# Designing a minibinder against Psb28

The site on the photosystem II protein Psb28 posed a problem of mixed chemistry. A strand rich in basic side chains lay near a helical surface bearing both greasy and acidic groups, followed by a loop. A binder had to satisfy polar backbone atoms, accommodate opposite charges and cover nonpolar surface, all in one pose.

Every structure and binding outcome here came from computation, not experiment.

The target, from green plants: MHEKSTPRVVMMVKPTIQFIQGMDEQTVPDVRLTKSRDGTNGMAIFSFTEPSVFDSSSVVGDITGFYMIDEEGVLQSVDVNAKFVNGKPAGIEAKYVMRTPREWDRFMRFMERYANANGLSFVKK

The starting 82-residue minibinder: DEKIITLKLKKEKVKELQKYFKGLGVNPNDMQAYATQIGGRIVMLTLGLDKDDNGDYYLTAEYKSSVDENLVKDVFKEYVVQ

Predicted complex (target, then binder):
């Protein structure tokens, strides 16, 4: 007989994105990442075409930021822009800037965790 | 922890890759991350595009040392000269 209990030694944090703290974004963005060859500068642009945050909030003004959350903690940006079509919210663009190799490496760990947790939804063949 | 490989590009594939690198309006000398599936997992590669004095183009890829180099080469095999 094998032991069946699962002890709760460590709280598992699912890699997720939020625009309002406590509300997981359900859609997966297009992400473009670039860095300088010496690793001193990096930038990511996240494009959400139909983000689920608009389903649970009728007010874009409730968006407080862009939060990338995993087991190591929270990465955040305030560079978040909502897009509108015919007066209705239609998308979000978020930017995240990295100024050191350490920030780049930390962000890349989040991206790999997030990508694998969400399956193959944004992987090219 | 990371390894680097440089692969010569087929001349007919260069423009396709140049379009890919235009994403953020970044200097062509900067590198871009690329998500691809290797061995059933999503792996992030960091790619650079370079030109030599003869007009030939090369793809530089940085990848974690835990990733098999031959699998990285297979990702780009249709783009590179053998």
């Amino acid at each position: 007989m094998h032991e069946k209990s699962t002890p709760r030694v460590v709280m598992m944090v699912k890699p997720t994105i939020q625009f309002i703290q406590g509300m997981d974004e359900q859609t997966v963005p297009d992400v473009r990442l670039t860095k300088s060859r010496d690793g001193t500068n990096g930038m990511a642009i996240f494009s959400f075409t139909e983000p689920s945050v608009f389903d649970s909030s009728s007010v874009v003004g409730d968006i407080t930021g862009f939060y990338m959350i995993d087991e190591e903690g929270v990465l955040q940006s305030v560079d978040v822009n909502a897009k509108f079509v015919n007066g209705k919210p239609a998308g979000i663009e978020a930017k995240y800037v990295m100024r050191t190799p350490r920030e780049w490496d930390r962000f890349m760990r989040f991206m790999e965790r997030y990508a694998n947790a969400n399956g193959l939804s944004f992987v090219k063949k | 922890d990371e390894k680097i490989i440089t692969l010569k590009l087929k001349k007919e594939k260069v423009k396709e890759l140049q379009k890919y690198f235009k994403g953020l309006g970044v200097n062509p000398n900067d590198m871009q991350a690329y998500a691809t599936q290797i061995g059933g997992r999503i792996v992030m590669l960091t790619l650079g595009l370079d030109k030599d004095d003869n007009g030939d183009y090369y793809l530089t890829a940085e990848y974690k040392s835990s990733v098999d180099e031959n699998l990285v080469k297979d990702v780009f095999k249709e783009y590179v000269v053998q």

The binder's second strand paired with the target's strand at L33 and K35, while its third strand lay against the target's helix around M108 and A115. Each variant was built on the best design so far, called the reference.

## Q32Y, A33L and I42L

In this variant, the bond with the target was predicted to be weaker than in the reference. Binder Q32 had hydrogen-bonded to target R32, binder A33 had paired with target L33, and binder I42 had rested on target A115, G119 and L120. No reliable pose emerged. Larger side chains may have crowded the strand pairing, but the three effects could not be separated.

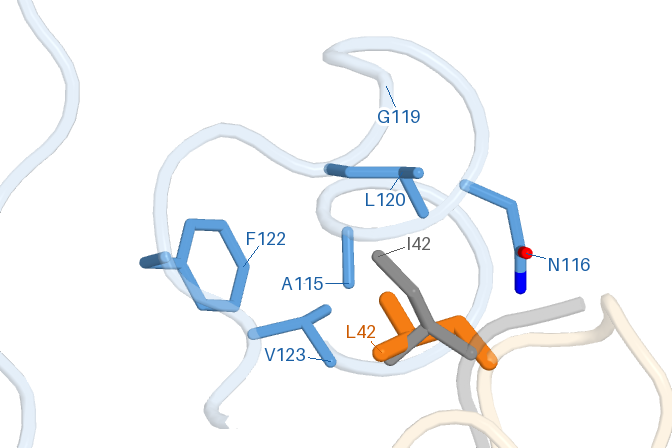
I42L, overlaid on the earlier pose, near target A115, G119 and L120, with the old side chain gray, the new one orange and target residues blue. Dashes in these pictures mark polar contacts in a single prediction; the discussion ignores those that don't recur across predictions.

## P28L

Under P28L, predicted binding was worse. Binder P28 sat in the loop before the second strand and had no lasting target contact, yet the variant could not be placed confidently. The contacts offered no explanation, though proline's ring may have helped shape the loop.

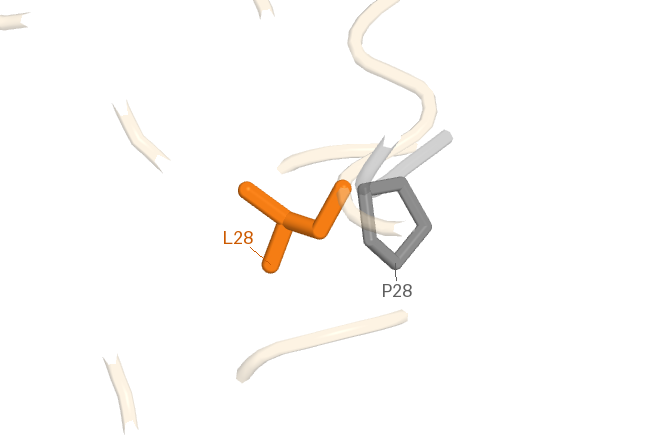
P28L, with no target residue close enough to be drawn.

## G23A, A35P and Q37V

Consider G23A, A35P and Q37V together. Relative to the reference, the predicted affinity was lowered. In the binder, loop residue G23 had grazed target R32, strand residue A35 had leaned on target F122, and Q37 had made no regular contact. The pose became uncertain, and no single substitution could be blamed.

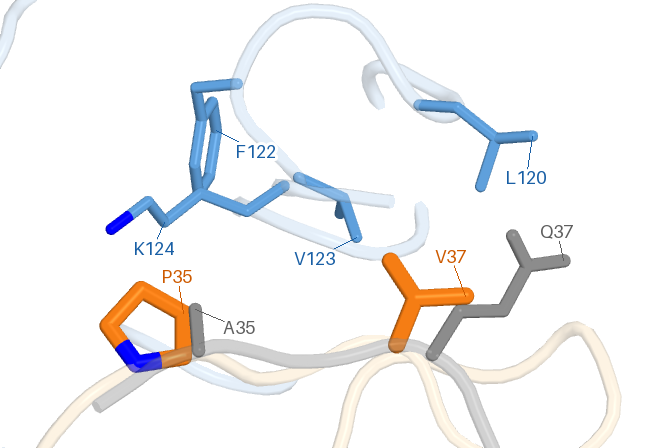
A35P and Q37V, overlaid on the earlier pose, near target L120, F122 and V123.

## L24F, M31R and R41S

In this variant, the modelled bond was weaker than in the reference. Binder L24 had covered target R32, T34 and I45, binder M31 had lain along target K35 and R37, and binder R41 had touched target N116. No dependable pose remained. An arginine beside two positive target residues might have been repelled, although that substitution was never tested alone.

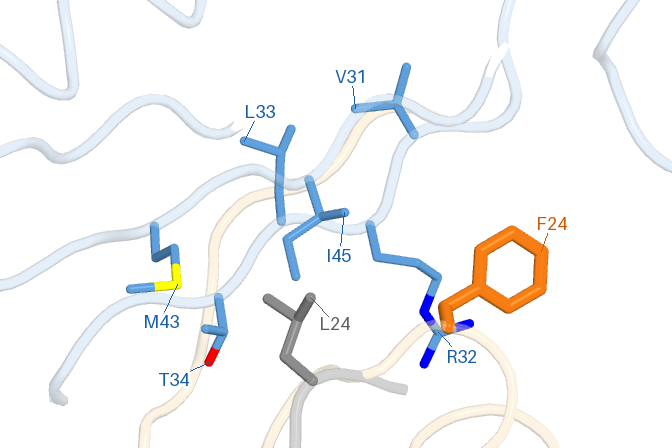
L24F, overlaid on the earlier pose, near target R32, T34 and I45.

## P28D, N29W and Q37Y

Under these substitutions, computed binding was worse. Of the three binder residues, only N29 had held a steady contact, a backbone hydrogen bond to target R37. The new pose was unresolved. Changing two adjacent loop residues may have disturbed the approach to that arginine.

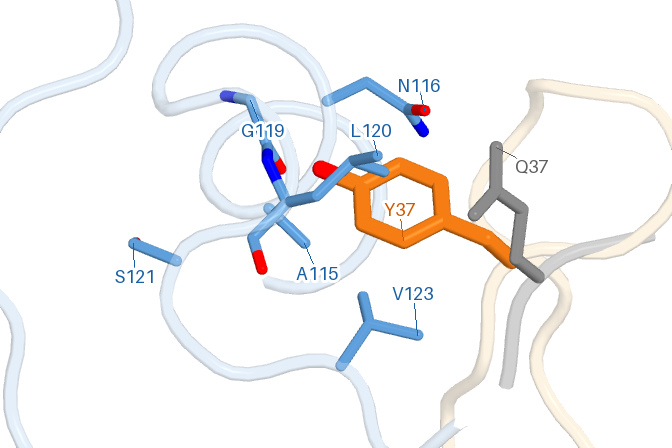
Q37Y, overlaid on the earlier pose, near target L120, S121 and V123.

## Y20L, P28F and D50S

Consider Y20L, P28F and D50S. The expected affinity fell below that of the reference. Binder Y20, in the first helix, had formed a backbone hydrogen bond with target R32, and binder D50 a salt bridge with target R37. The variant had no trustworthy pose. Serine could not supply the lost charge, but the loop proline was also gone, so the cause stayed open.

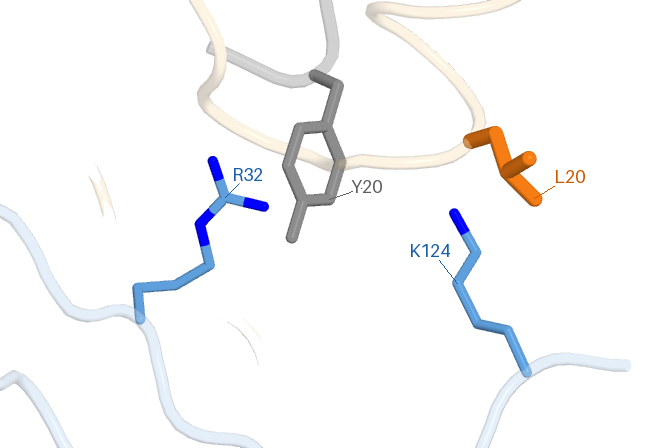
Y20L, overlaid on the earlier pose, near target R32 and K124.

## R41S

In the R41S variant, the bond was predicted to be weaker than in the reference. Binder R41, on the third strand, had rested against target N116, and with serine the placement became unreliable. Perhaps the position needed a long or positive side chain.

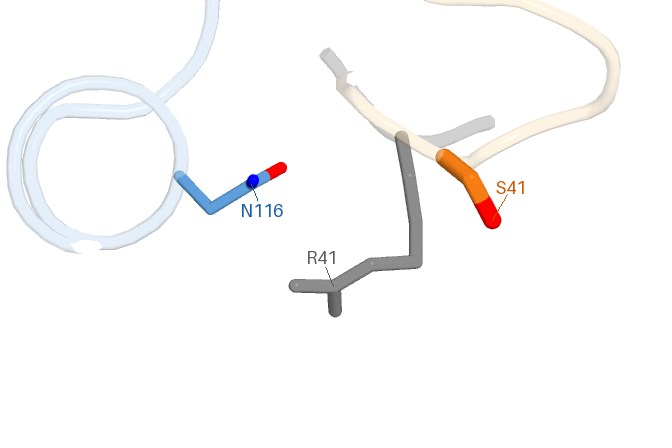
R41S, overlaid on the earlier pose, beside target N116.

## Q32V, Y34F and R41K

Under Q32V, Y34F and R41K, predicted binding was far better. Binder V32 gave up glutamine's hydrogen bond to target R32 and only brushed target L33 and T34. Binder F34 settled against target V123, where tyrosine had found no steady partner, and binder K41 just reached target N116. Two other contacts disappeared: binder L24 with target I45, and binder D30 with target S36.

Valine favors strands, and phenylalanine suits a greasy neighbor, so either may have helped. All three substitutions passed into the new reference.

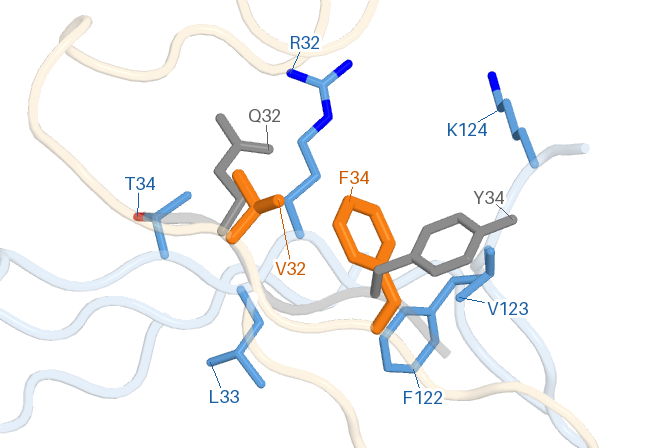
Q32V and Y34F near target R32, L33, T34 and V123.

## D30Y

Consider D30Y. Relative to the reference, the modelled affinity was lowered. Binder D30, early in the second strand, had touched target K35, and tyrosine reached target S36 as well. Binder P28 gained a backbone hydrogen bond to target R37, while binder N29's bond to that residue became backbone-to-backbone. These added contacts did not explain the decline.

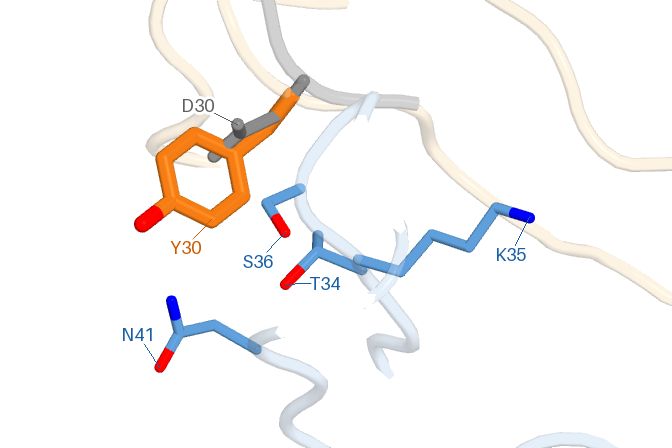
D30Y near target T34, K35 and S36.

## Y20F, D30E and A35H

In this variant, the predicted bond was far weaker than in the reference. Binder Y20 had by now only skimmed target V123 and K124, and binder D30 had touched target K35. Binder A35 had rested on target F122, with a backbone hydrogen bond to target S121. No credible pose survived. Histidine may have been too bulky there, though it was not tested alone.

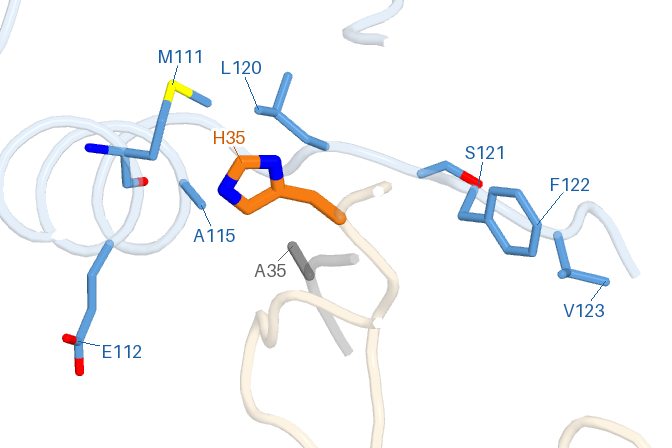
A35H near target A115, L120, S121 and F122.

## M31W

Under M31W, computed binding was far worse. Binder M31 had paired its backbone with target K35 and laid its side chain along target K35 and R37. With tryptophan, the complex could not be modelled confidently. In this setting, the rigid ring may have fitted less readily than flexible methionine.

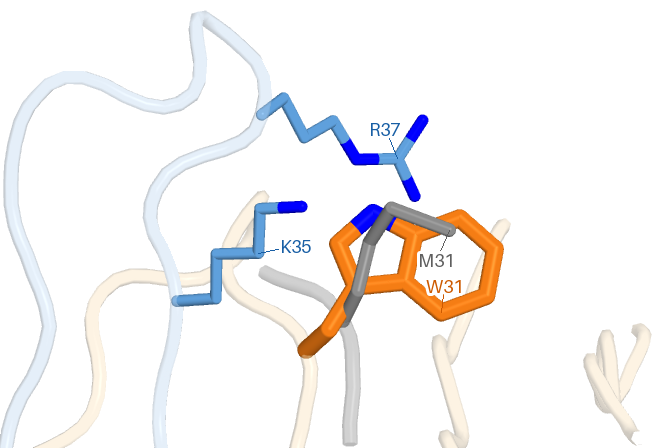
M31W beside target K35 and R37.

## Q37K

Consider Q37K. The predicted affinity was neither appreciably raised nor lowered. Binder Q37 had lacked a steady partner, and lysine merely grazed target S121, as might be expected at the rim of an interface. The reference kept its glutamine.

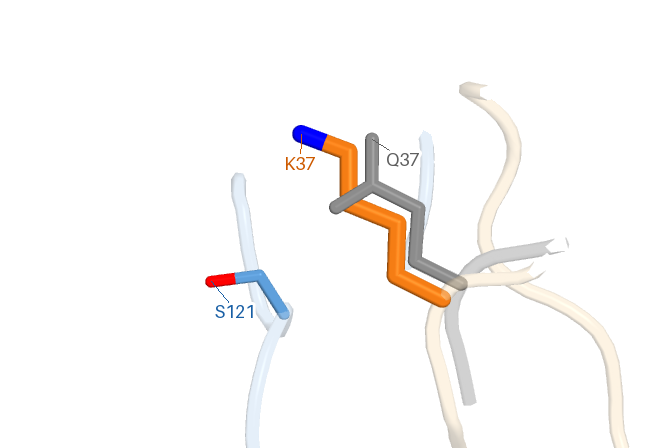
Q37K beside target S121.

## M31I

In the M31I variant, the modelled bond was far weaker than in the reference. Methionine's contacts with target K35 and R37 gave way to an uncertain pose. Isoleucine is also nonpolar, but shorter and branched near the backbone, so greasiness alone apparently did not suffice.

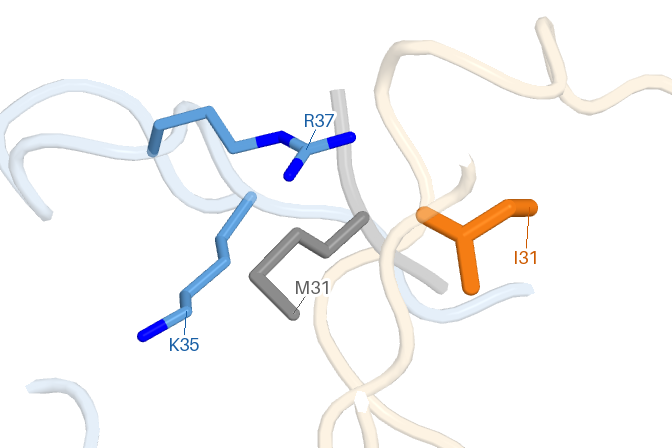
M31I, overlaid on the earlier pose, beside target K35 and R37.

## N29L

Under N29L, predicted binding was far worse. Binder N29 had made a backbone hydrogen bond with target R37, and the leucine variant had no reliable placement. Asparagine readily adopts turn geometries that leucine disfavors, so the loop's shape may have suffered.

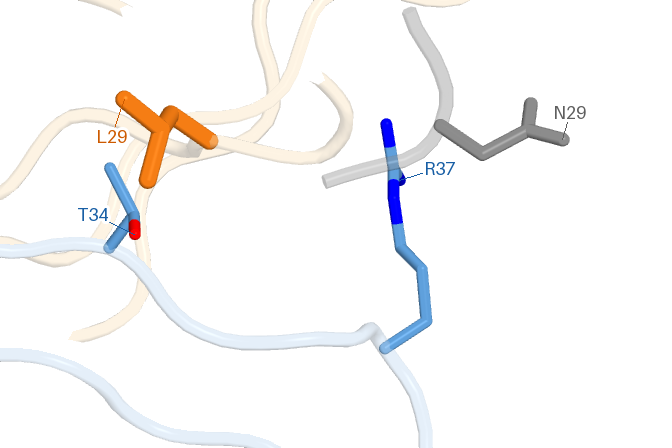
N29L, overlaid on the earlier pose, near target T34 and R37.

## F34Y

Consider F34Y, which restored the binder's original tyrosine. Relative to the reference, the expected affinity was greatly lowered. Both rings rested on target V123. However, binder A33 lost contact with target W104, while binder V26 gained contact with target T34 and binder M44 a backbone hydrogen bond to target E112.

One hydroxyl may thus have shifted the fit, or been costly to bury. This reversal supported Y34F as a contributor to the earlier gain.

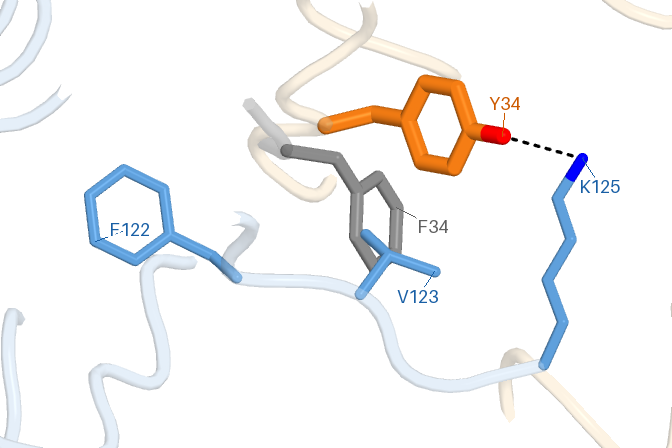
F34Y near target F122, V123 and K125.

## Y20D, M31W and A35P

In this variant, the bond was predicted to be stronger than in the reference. Binder D20 dropped tyrosine's faint contacts. Binder W31 kept methionine's interactions and added a hydrogen bond to the backbone of target R37. Binder P35 lay against target A115, L120 and S121. Alanine's backbone bond to target S121 gave way to one with the backbone of target F122, necessarily through proline's carbonyl. Binder L24 also reached target F122.

M31W alone had fared far worse, and A35P had appeared in a losing combination, so the benefit seemed to depend on context. All three entered the new reference.

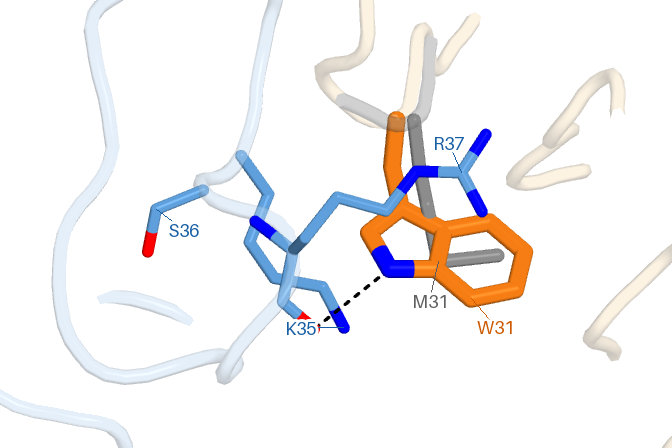
M31W near target K35, S36 and R37.

## F34K, L49Q and K64H

Under these substitutions, computed binding was far worse. Binder F34 had now been resting on target F122, binder L49 had formed a backbone hydrogen bond with target R37, and binder K64, on the fourth strand, had made a salt bridge with target E112. The pose became doubtful. Losing either the aromatic contact or the charge pair could have contributed.

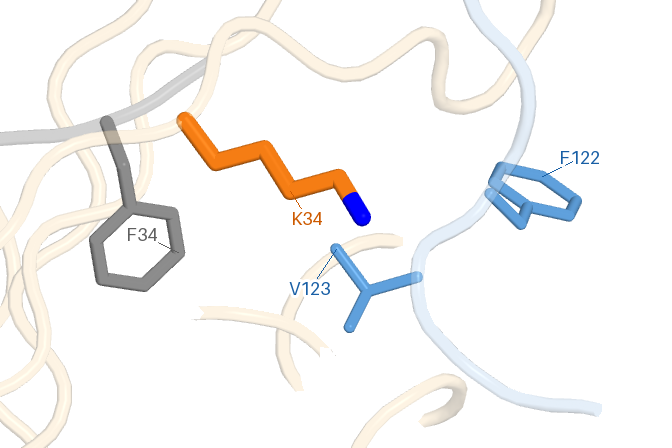
F34K near target F122 and V123.

## D30Y, beside W31

Consider D30Y again. Relative to the current reference, the predicted affinity was raised. Where aspartate had touched target K35, binder Y30 lay on target T34 and made a backbone hydrogen bond with target R37. Binder N27 gained a backbone bond to the same arginine, and binder N29's became backbone-to-backbone. Meanwhile, binder L24 left target F122, and binder P35 left target A115.

The same substitution had lost ground earlier, so the intervening changes, perhaps the neighboring W31, may have let tyrosine sit differently. It was kept.

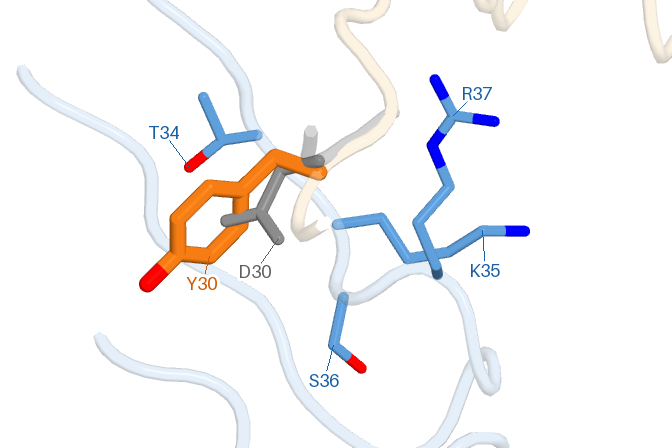
D30Y near target T34, K35, S36 and R37.

## What this target wants from a binder

That last variant was the best overall, carrying Y20D, D30Y, M31W, Q32V, Y34F, A35P and R41K. Its interface was modelled with confidence, and its predicted binding was far better than the starting design's.

The final sequence: DEKIITLKLKKEKVKELQKDFKGLGVNPNYWVAFPTQIGGKIVMLTLGLDKDDNGDYYLTAEYKSSVDENLVKDVFKEYVVQ

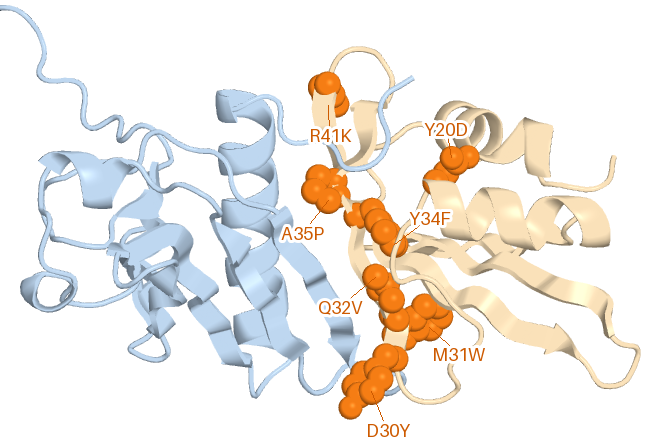
The final complex, with the target pale blue, the binder pale orange and side chains that differ from the start as orange spheres.

The predictions favored a binder strand pairing with target K35 and L33 through positions 31 and 33, with a small alanine at 33 facing target W104 and M108. They favored phenylalanine at binder position 34, against target F122 or V123. Binder W31 and P35 did well when introduced together with D20, and Y30 helped only afterward.

Around that strand, the best model surrounded target R37 with backbone hydrogen bonds from binder residues 27, 29, 30, 31 and 49. Nonpolar binder I42 and M44 covered the target's helix. Binder D50, E62 and K64 met target R37, K35 and E112 with opposite charges, although these pairs were never tested singly.

The predictions argued against tyrosine at binder position 34, isoleucine at 31, serine at 41, and leucine in place of the loop's P28 or N29. They also cautioned against judging an aromatic residue at 30 or 31 apart from the rest of the binder.